# Mutating a minibinder against an SRPBCC domain protein

The target was an SRPBCC domain-containing protein from Sphingomonadaceae.

Target sequence: MTAIGEDSLTITRHFAHPPEKVFAAFASAEAIAQWLAPHNSISLTVEAFHFASEGAYRFCYAKPDEGDLHLEGRFLTIDRPRRLSFSWCWLPPDIHAGIKSLVEIDFAPVPQGTKLTLHHSRLAELNMPQRHAEGWLGALGRLEQLLATKS

Starting binder: MSEKEFKKYLRAVDILEERGEVELVVLFDRKTPKGDVVKIIVEDRKGNVTTFYTLDDFYEYWLGEEYL

Predicted complex (target, then binder):
């Protein structure tokens, strides 16, 4: 029986940096605060960050004139520098609050850098995949900018 | 998508990345009572964006009928 409402998105993107450098940007609260927000008008504060299996994280997204949104989750698989997975759950008053989703990332080495594959599943509301694809594409663009400015 | 279908998709993307033909590929997969509904958005290295609404159209366009 197919589970109704279990949508997913998968993003594959090239980065001109080795897997360890790309992975490291997910393993650092300082780095996450610089890139994980989807565009420059949103700032991100790291409220908790325990980068270990079963470790918790919590982020605050501050939007101008719209109030703050909080995201929390736990790291599940950490296989540095090749794989990372974590849960992803918005808190009230976010429109998708309480829906626990799963993010799984593979950092595959390729001759010119890293092939990043991001799979975000258990998106249990109709418009959830589009919202999160837009968010991830914005954030991954900022990640590319961050990596390009670091030597 | 079934695990087998998803692995075939990932192999296709892997081939395109190795050939240097794509910058970004996005797959949306929606499970419905009538089956899976997919959408694939591809940005090539020149910035051109092409959208596909079936896996077979994506495979045929980028890899040819032999991949089907």
């Amino acid at each position: 029986m197919t589970a109704i409402g279990e949508d997913s998105l998968t993003i594959t993107r090239h980065f001109a940096h080795p897997p360890e450098k790309v992975f490291a940007a997910f393993a650092s609260a300082e780095a996450i605060a610089q890139w994980l927000a989807p565009h420059n008008s949103i700032s991100l504060t790291v409220e908790a960050f325990h980068f270990a299996s079963e470790g918790a994280y919590r982020f605050c997204y501050a939007k101008p004139d719209e109030g703050d949104l909080h995201l929390e989750g736990r790291f599940l698989t950490i296989d540095r520098p090749r794989r990372l997975s974590f849960s992803w759950c918005w808190l009230p008053p976010d429109i998708h609050a309480g829906i626990k989703s799963l993010v799984e990332i593979d950092f595959a080495p390729v001759p010119q850098g890293t092939k990043l594959t991001l799979h975000h599943s258990r998106l249990a509301e109709l418009n959830m995949p589009q919202r999160h694809a837009e968010g991830w594409l914005g954030a991954l663009g900022r990640l590319e900018q961050l990596l390009a400015t670091k030597s | 998508m079934s695990e087998k279908e998803f692995k075939k998709y990932l192999r296709a993307v892997d081939i395109l990345e190795e050939r240097g033909e794509v910058e970004l590929v996005v797959l949306f997969d929606r499970k419905t009572p009538k089956g899976d509904v997919v959408k694939i958005i591809v940005e090539d290295r020149k910035g051109n964006v092409t959208t596909f609404y079936t896996l077979d159209d994506f495979y045929e366009y980028w890899l040819g009928e032999e991949y089907l």

All structures and binding changes described here were computed predictions, not laboratory measurements.

## Round 1

The first mutation put arginine in place of the binder's Glu23, a strand residue whose backbone hydrogen-bonded to that of target His14. Its predicted effect was to weaken binding greatly. The hydrogen bond survived, but the new positive charge lay near target Arg13, suggesting repulsion.

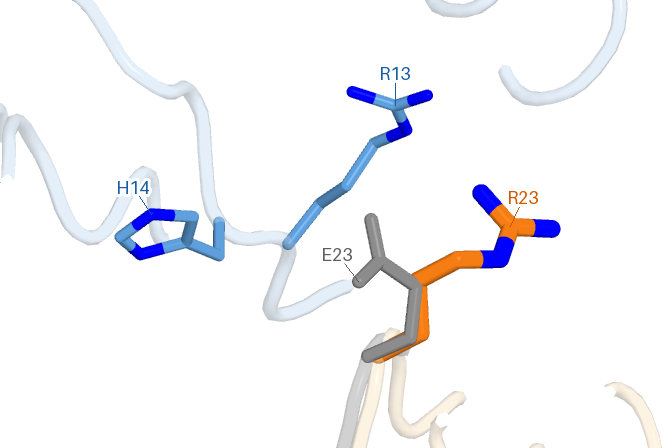
Arginine in place of Glu23 beside target Arg13 and His14, with the old side chain gray, the new one orange and target residues blue. Dashes in these pictures mark polar contacts in a single prediction; the discussion ignores those that don't recur across predictions.

## Round 2

Aspartate went in place of Phe6, which reached from the binder's first helix to target Thr10 and His119. Against the incumbent, still the starting design, it lost heavily on predicted binding. Aspartate found no lasting partner, and binder Arg30 lost its salt bridge to target Asp7. A short, charged group probably could not cover the surface the ring had.

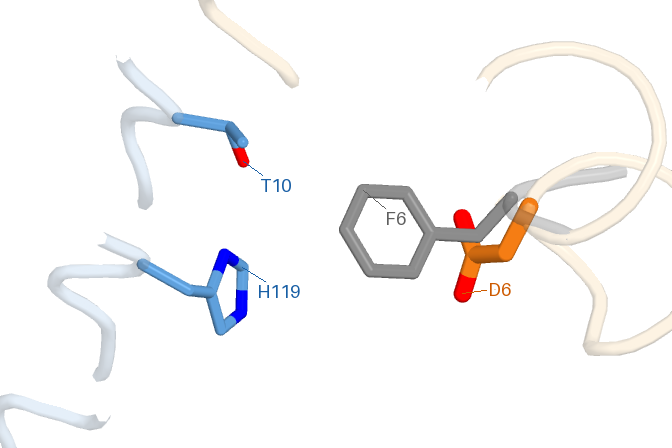
Aspartate in place of Phe6, with target Thr10 and His119.

## Round 3

The binder took glutamine in place of Leu10, alanine in place of Glu17 and arginine in place of Val25. The first two, both helical, had respectively grazed target Thr117 and leaned on target Lys115; Val25 had paired its backbone with target Thr12. The mutations were predicted to leave a far poorer binder. No reliable complex emerged, so the cause could not be traced.

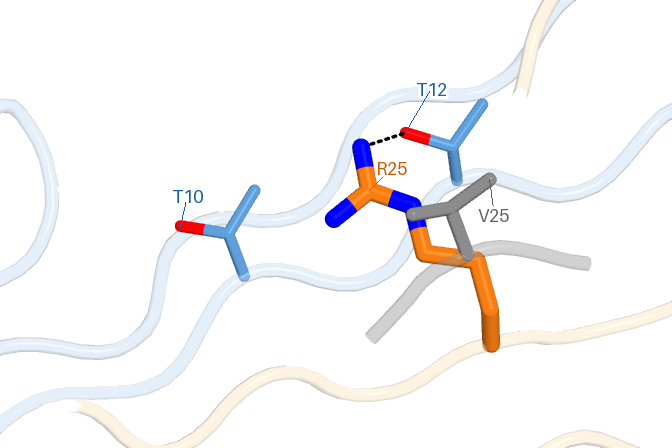
Arginine in place of Val25, with target Thr10 and Thr12.

## Round 4

The binder received aspartate in place of Glu17, methionine in place of Leu24 and asparagine in place of Arg30. On the target, Glu17 had touched Lys115, Leu24 had rested against Arg13 and Leu137, and Arg30 had formed a salt bridge with Asp7. Predicted binding went up, and this variant became the incumbent.

Asp17 stayed against target Lys115 and added a hydrogen bond to target His14. Met24 extended its predecessor's contacts to target Ile11, perhaps because a flexible, nonpolar chain fitted that patch better. Asn30 lay against target Asp7 and Pro129, while binder Lys39 gained a hydrogen bond to target Gln130. No mutation could be credited individually.

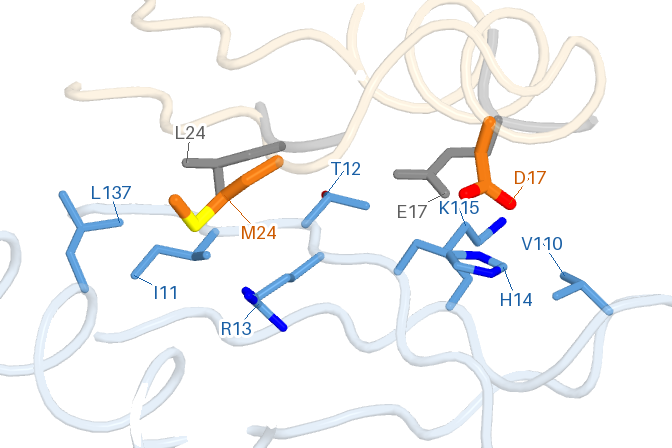
Methionine in place of Leu24 and aspartate in place of Glu17, with target residues including Ile11, Arg13, His14, Lys115 and Leu137.

## Round 5

Histidine went in place of binder Tyr9, glycine in place of Val13 and asparagine in place of Asp29. Tyr9 had no regular partner, Val13 touched target Thr12, and Asp29 paired its backbone with target Ser8. The variant was expected to bind much more weakly than the incumbent. It could not be placed with confidence; glycine may have loosened the first helix, though its effect was not isolated.

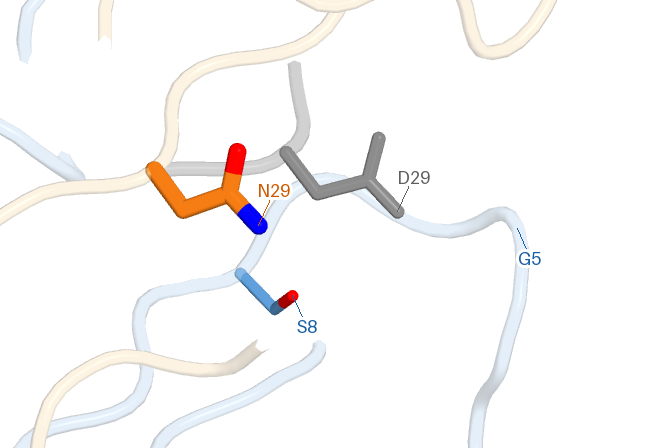
Asparagine in place of Asp29, overlaid on the earlier design's pose, with target Gly5 and Ser8.

## Round 6

Glutamine went in place of the binder's terminal Met1, which brushed target Ile4 and Gly5. The mutation was predicted to be strongly unfavorable for binding. Gln1 held no steady contact, binder Asp17 lost its hydrogen bond to target His14, and binder Lys31 left target Gly5. These small changes did not readily explain so large a drop.

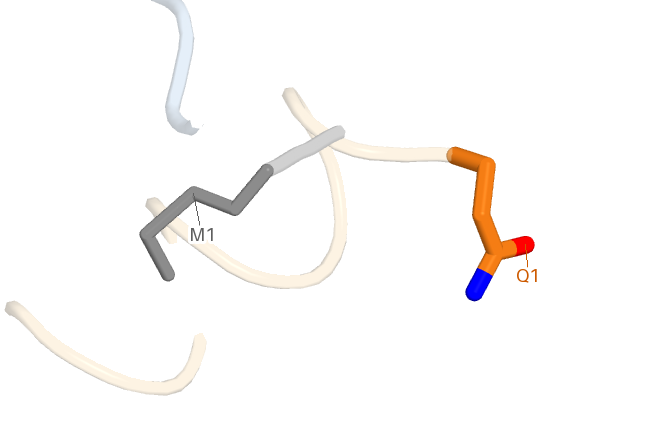
Glutamine in place of Met1, with the old binder overlaid on the new pose and no target residue near enough to draw.

## Round 7

Phenylalanine was next tried in place of binder Met1, with its light hold on target Ile4 and Gly5. Its modelled effect was to weaken binding, though less than glutamine had.

Phe1 settled against target Ile4 and hydrogen-bonded to its backbone, while binder Glu23 and Asn30 reached target Arg13 and Asn127, respectively. However, binder Asp29 lost its backbone bond to target Ser8, and Asp17 and Lys31 came away from target Lys115 and Gly5. Gains at the terminus may have cost more in the main interface.

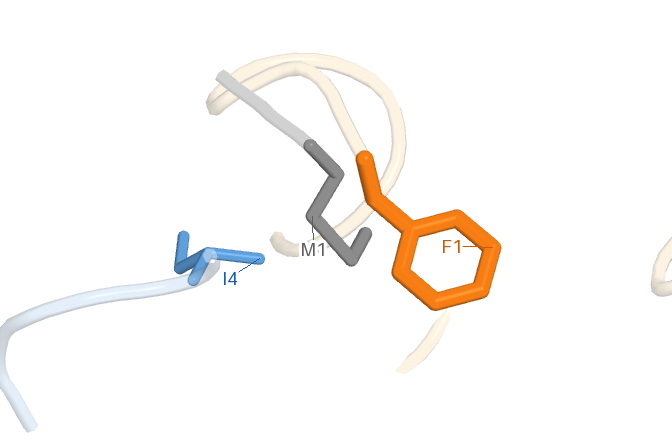
Phenylalanine in place of Met1, with target Ile4.

## Round 8

The binder took aspartate in place of Leu27, glutamate in place of Asp29 and tyrosine in place of Arg45. The two strand residues had paired with the backbone of target Thr10 and Ser8, and Arg45 had reached target His14 from a loop. Against the incumbent, the variant lost badly on computed binding. No dependable pose was found. Aspartate suits strands poorly and may have contributed.

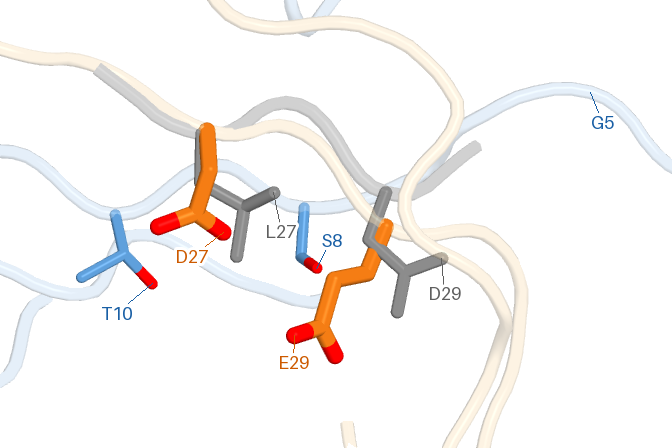
Glutamate in place of Asp29 and aspartate in place of Leu27, with target Gly5, Ser8 and Thr10.

## Round 9

Tyrosine went in place of binder Leu27, leucine in place of Phe28 and leucine in place of Arg45. Leu27 had bonded to target Thr10, Phe28 had covered the target helix at Pro129, Gln130 and Ala133, and Arg45 had touched target His14. The set was predicted to make a much poorer binder.

Tyr27 kept the backbone bond, but Leu28 touched only target Leu9 and Gln130, and Leu45 found no partner. Binder Asp17 and Glu23 also lost their hydrogen bonds to target His14. New contacts, including a salt bridge from binder Lys31 to target Asp7, apparently could not offset the losses around His14 and the helix.

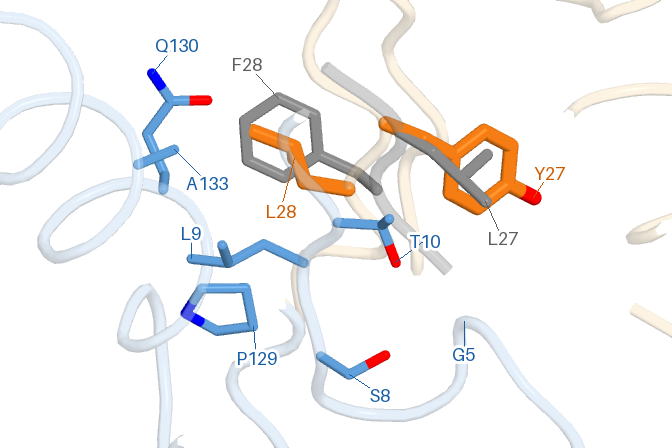
Leucine in place of Phe28 and tyrosine in place of Leu27, with target residues including Leu9, Thr10, Pro129, Gln130 and Ala133.

## Round 10

Arginine returned in place of binder Asn30, which lay against target Asp7 and Pro129. Predicted binding rose, and the variant became the incumbent, retaining Asp17 and Met24.

Arg30 still touched target Asp7 but now formed a salt bridge with target Glu125. A long, positive side chain plausibly suited this acidic corner, outweighing losses such as the hydrogen bond between binder Lys39 and target Gln130. The gain in round 4 therefore probably came from Asp17, Met24 or both.

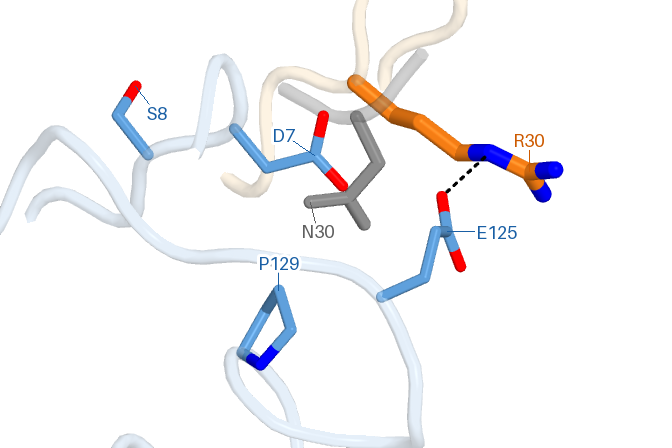
Arginine in place of Asn30, with target Asp7, Ser8, Glu125 and Pro129.

## Round 11

Lysine went in place of Glu60, which sat in the binder's second helix without a steady target contact. Binding was expected to be on par with the incumbent's, so the mutation was not kept. Lysine also stayed clear of the target, presumably too distant for the charge reversal to matter.

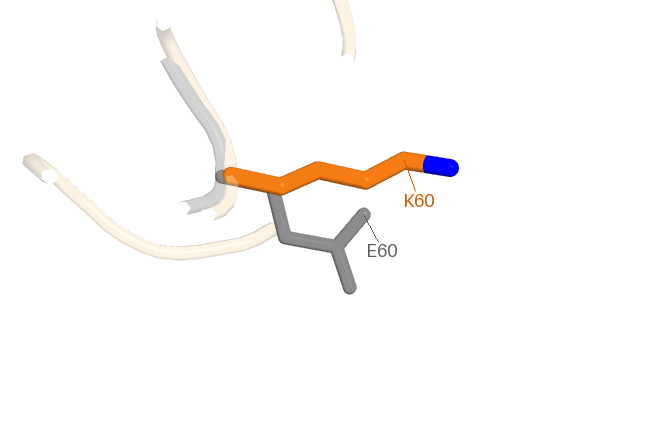
Lysine in place of Glu60, with no target residue near enough to draw.

## Round 12

The binder's first strand took isoleucine in place of Met24, asparagine in place of Val25 and phenylalanine in place of Leu27. Met24 had touched target Ile11 and Leu137, while the others had paired with target Thr12 and Thr10. The combination was computed to be highly unfavorable for binding. The pose was too uncertain to interpret, although asparagine favors strands less than valine does.

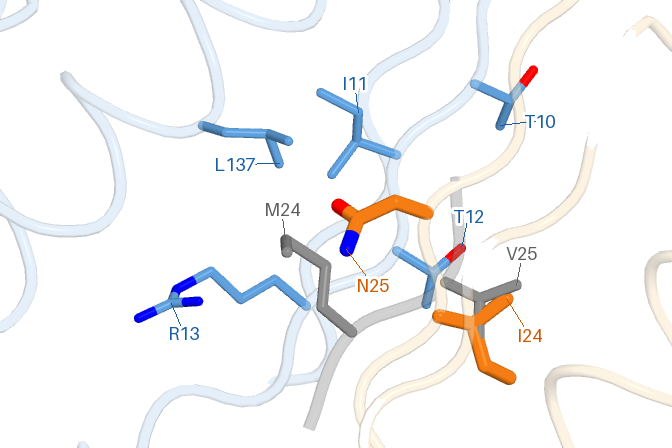
Isoleucine in place of Met24 and asparagine in place of Val25, overlaid on the earlier design's pose, with target residues including Ile11, Thr12 and Leu137.

## Round 13

Isoleucine went in place of binder Val25, tyrosine in place of Phe28 and phenylalanine in place of Asp29. Val25 and Asp29 had paired with target Thr12 and Ser8, and Phe28 had faced the target helix. Together the mutations sharply weakened predicted binding.

Those interactions persisted, and Phe29 added contacts with target Ile4, Gly5 and Glu6. However, binder Phe6 and Leu27 no longer pressed against target Thr10, and binder Lys31 left target Glu6. Added bulk may have eased the surfaces apart around Thr10.

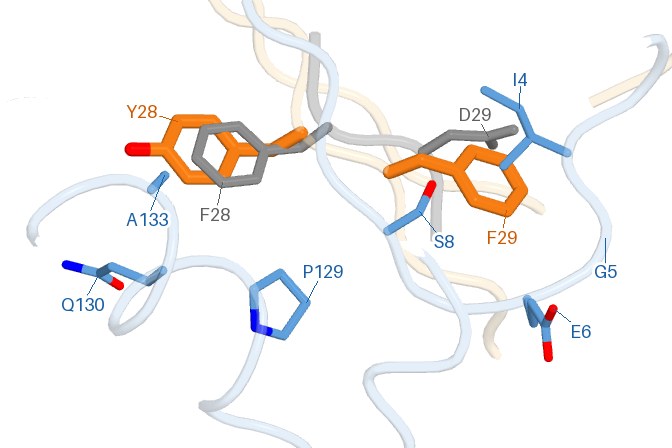
Tyrosine in place of Phe28 and phenylalanine in place of Asp29, with target residues including Ile4, Glu6, Ser8, Pro129 and Ala133.

## Round 14

The binder received tyrosine in place of Leu27, phenylalanine in place of Asp29 and methionine in place of Lys31. These had engaged, in order, target Thr10, Ser8, and both Glu6 and Asp7. Against the incumbent, the variant lost by a wide margin on predicted binding. No credible pose emerged; two rings on one face of the strand may have crowded it.

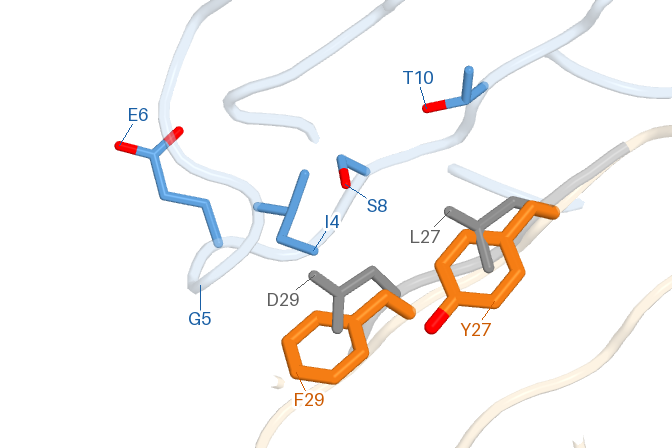
Phenylalanine in place of Asp29 and tyrosine in place of Leu27, with target residues including Glu6, Ser8 and Thr10.

## Round 15

Arginine went in place of Tyr61, another residue of the binder's second helix with no regular target partner. It was predicted to leave binding essentially unchanged, and the incumbent stayed. Arginine made no lasting contact either, suggesting that this position lay outside the interface.

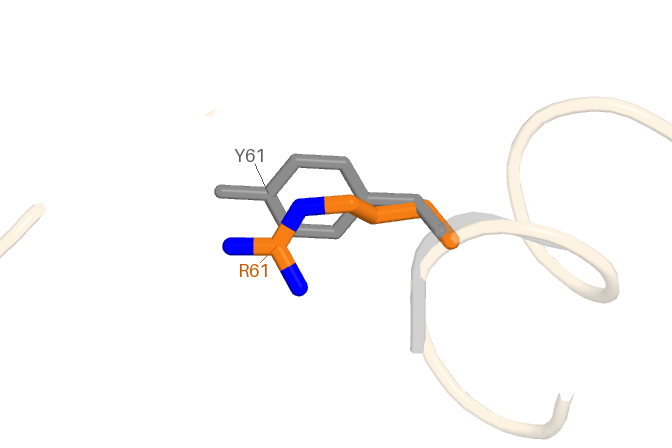
Arginine in place of Tyr61, with no target residue near enough to draw.

## Round 16

Glutamine went in place of binder Val25, valine in place of Arg30 and glutamine in place of Arg45. These had engaged, in order, target Thr12, both Asp7 and Glu125, and His14. Modelled binding fell far below the incumbent's.

Gln25 kept the backbone bond, but Val30 touched only target Pro129, and Gln45 had no steady partner. Binder Glu23 lost its bond to target His14, while Leu27 and Lys31 drew away from target Thr10 and Glu6. Both ends of the paired strand had probably loosened.

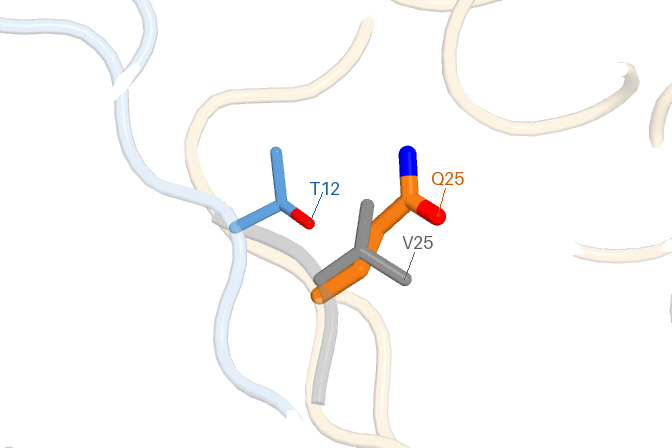
Glutamine in place of Val25, with target Thr12.

## What the predictions favored

The best design came from round 10. It differed from the start only by aspartate in place of Glu17 and methionine in place of Leu24, and its interface was predicted with confidence.

Final binder: MSEKEFKKYLRAVDILDERGEVEMVVLFDRKTPKGDVVKIIVEDRKGNVTTFYTLDDFYEYWLGEEYL

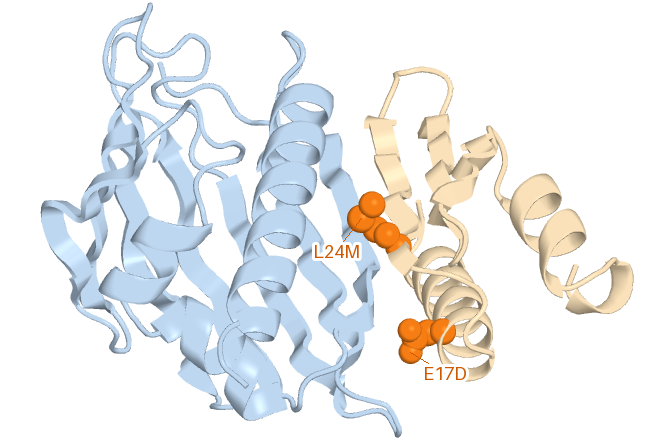
The final complex, with the target pale blue, the binder pale orange and the side chains that differ from the start as orange spheres.

The predictions favored a binder strand paired along the target's, with binder Glu23, Val25, Leu27 and Asp29 hydrogen-bonding to the backbone of target His14, Thr12, Thr10 and Ser8. The intervening side chains were nonpolar: binder Met24 and Val26 against target Ile11 and Leu137, and the ring of Phe28 against target Pro129, Gln130 and Ala133. From the binder's first helix, Phe6 covered target Thr10 and His119, and Val13 met target Thr12.

Around this core, the favored design set acidic Asp14 and Asp17 beside target Lys115, Arg30 near target Asp7 and Glu125, and Arg45 against target His14. The predictions argued against a positive charge at binder position 23, aspartate at 6, and glutamine or phenylalanine at 1, while the mutations at 60 and 61 made little difference. Aromatic or polar replacements for binder Val25 or Leu27, and a ring at 29, also seemed best avoided, though these were tested only in combinations.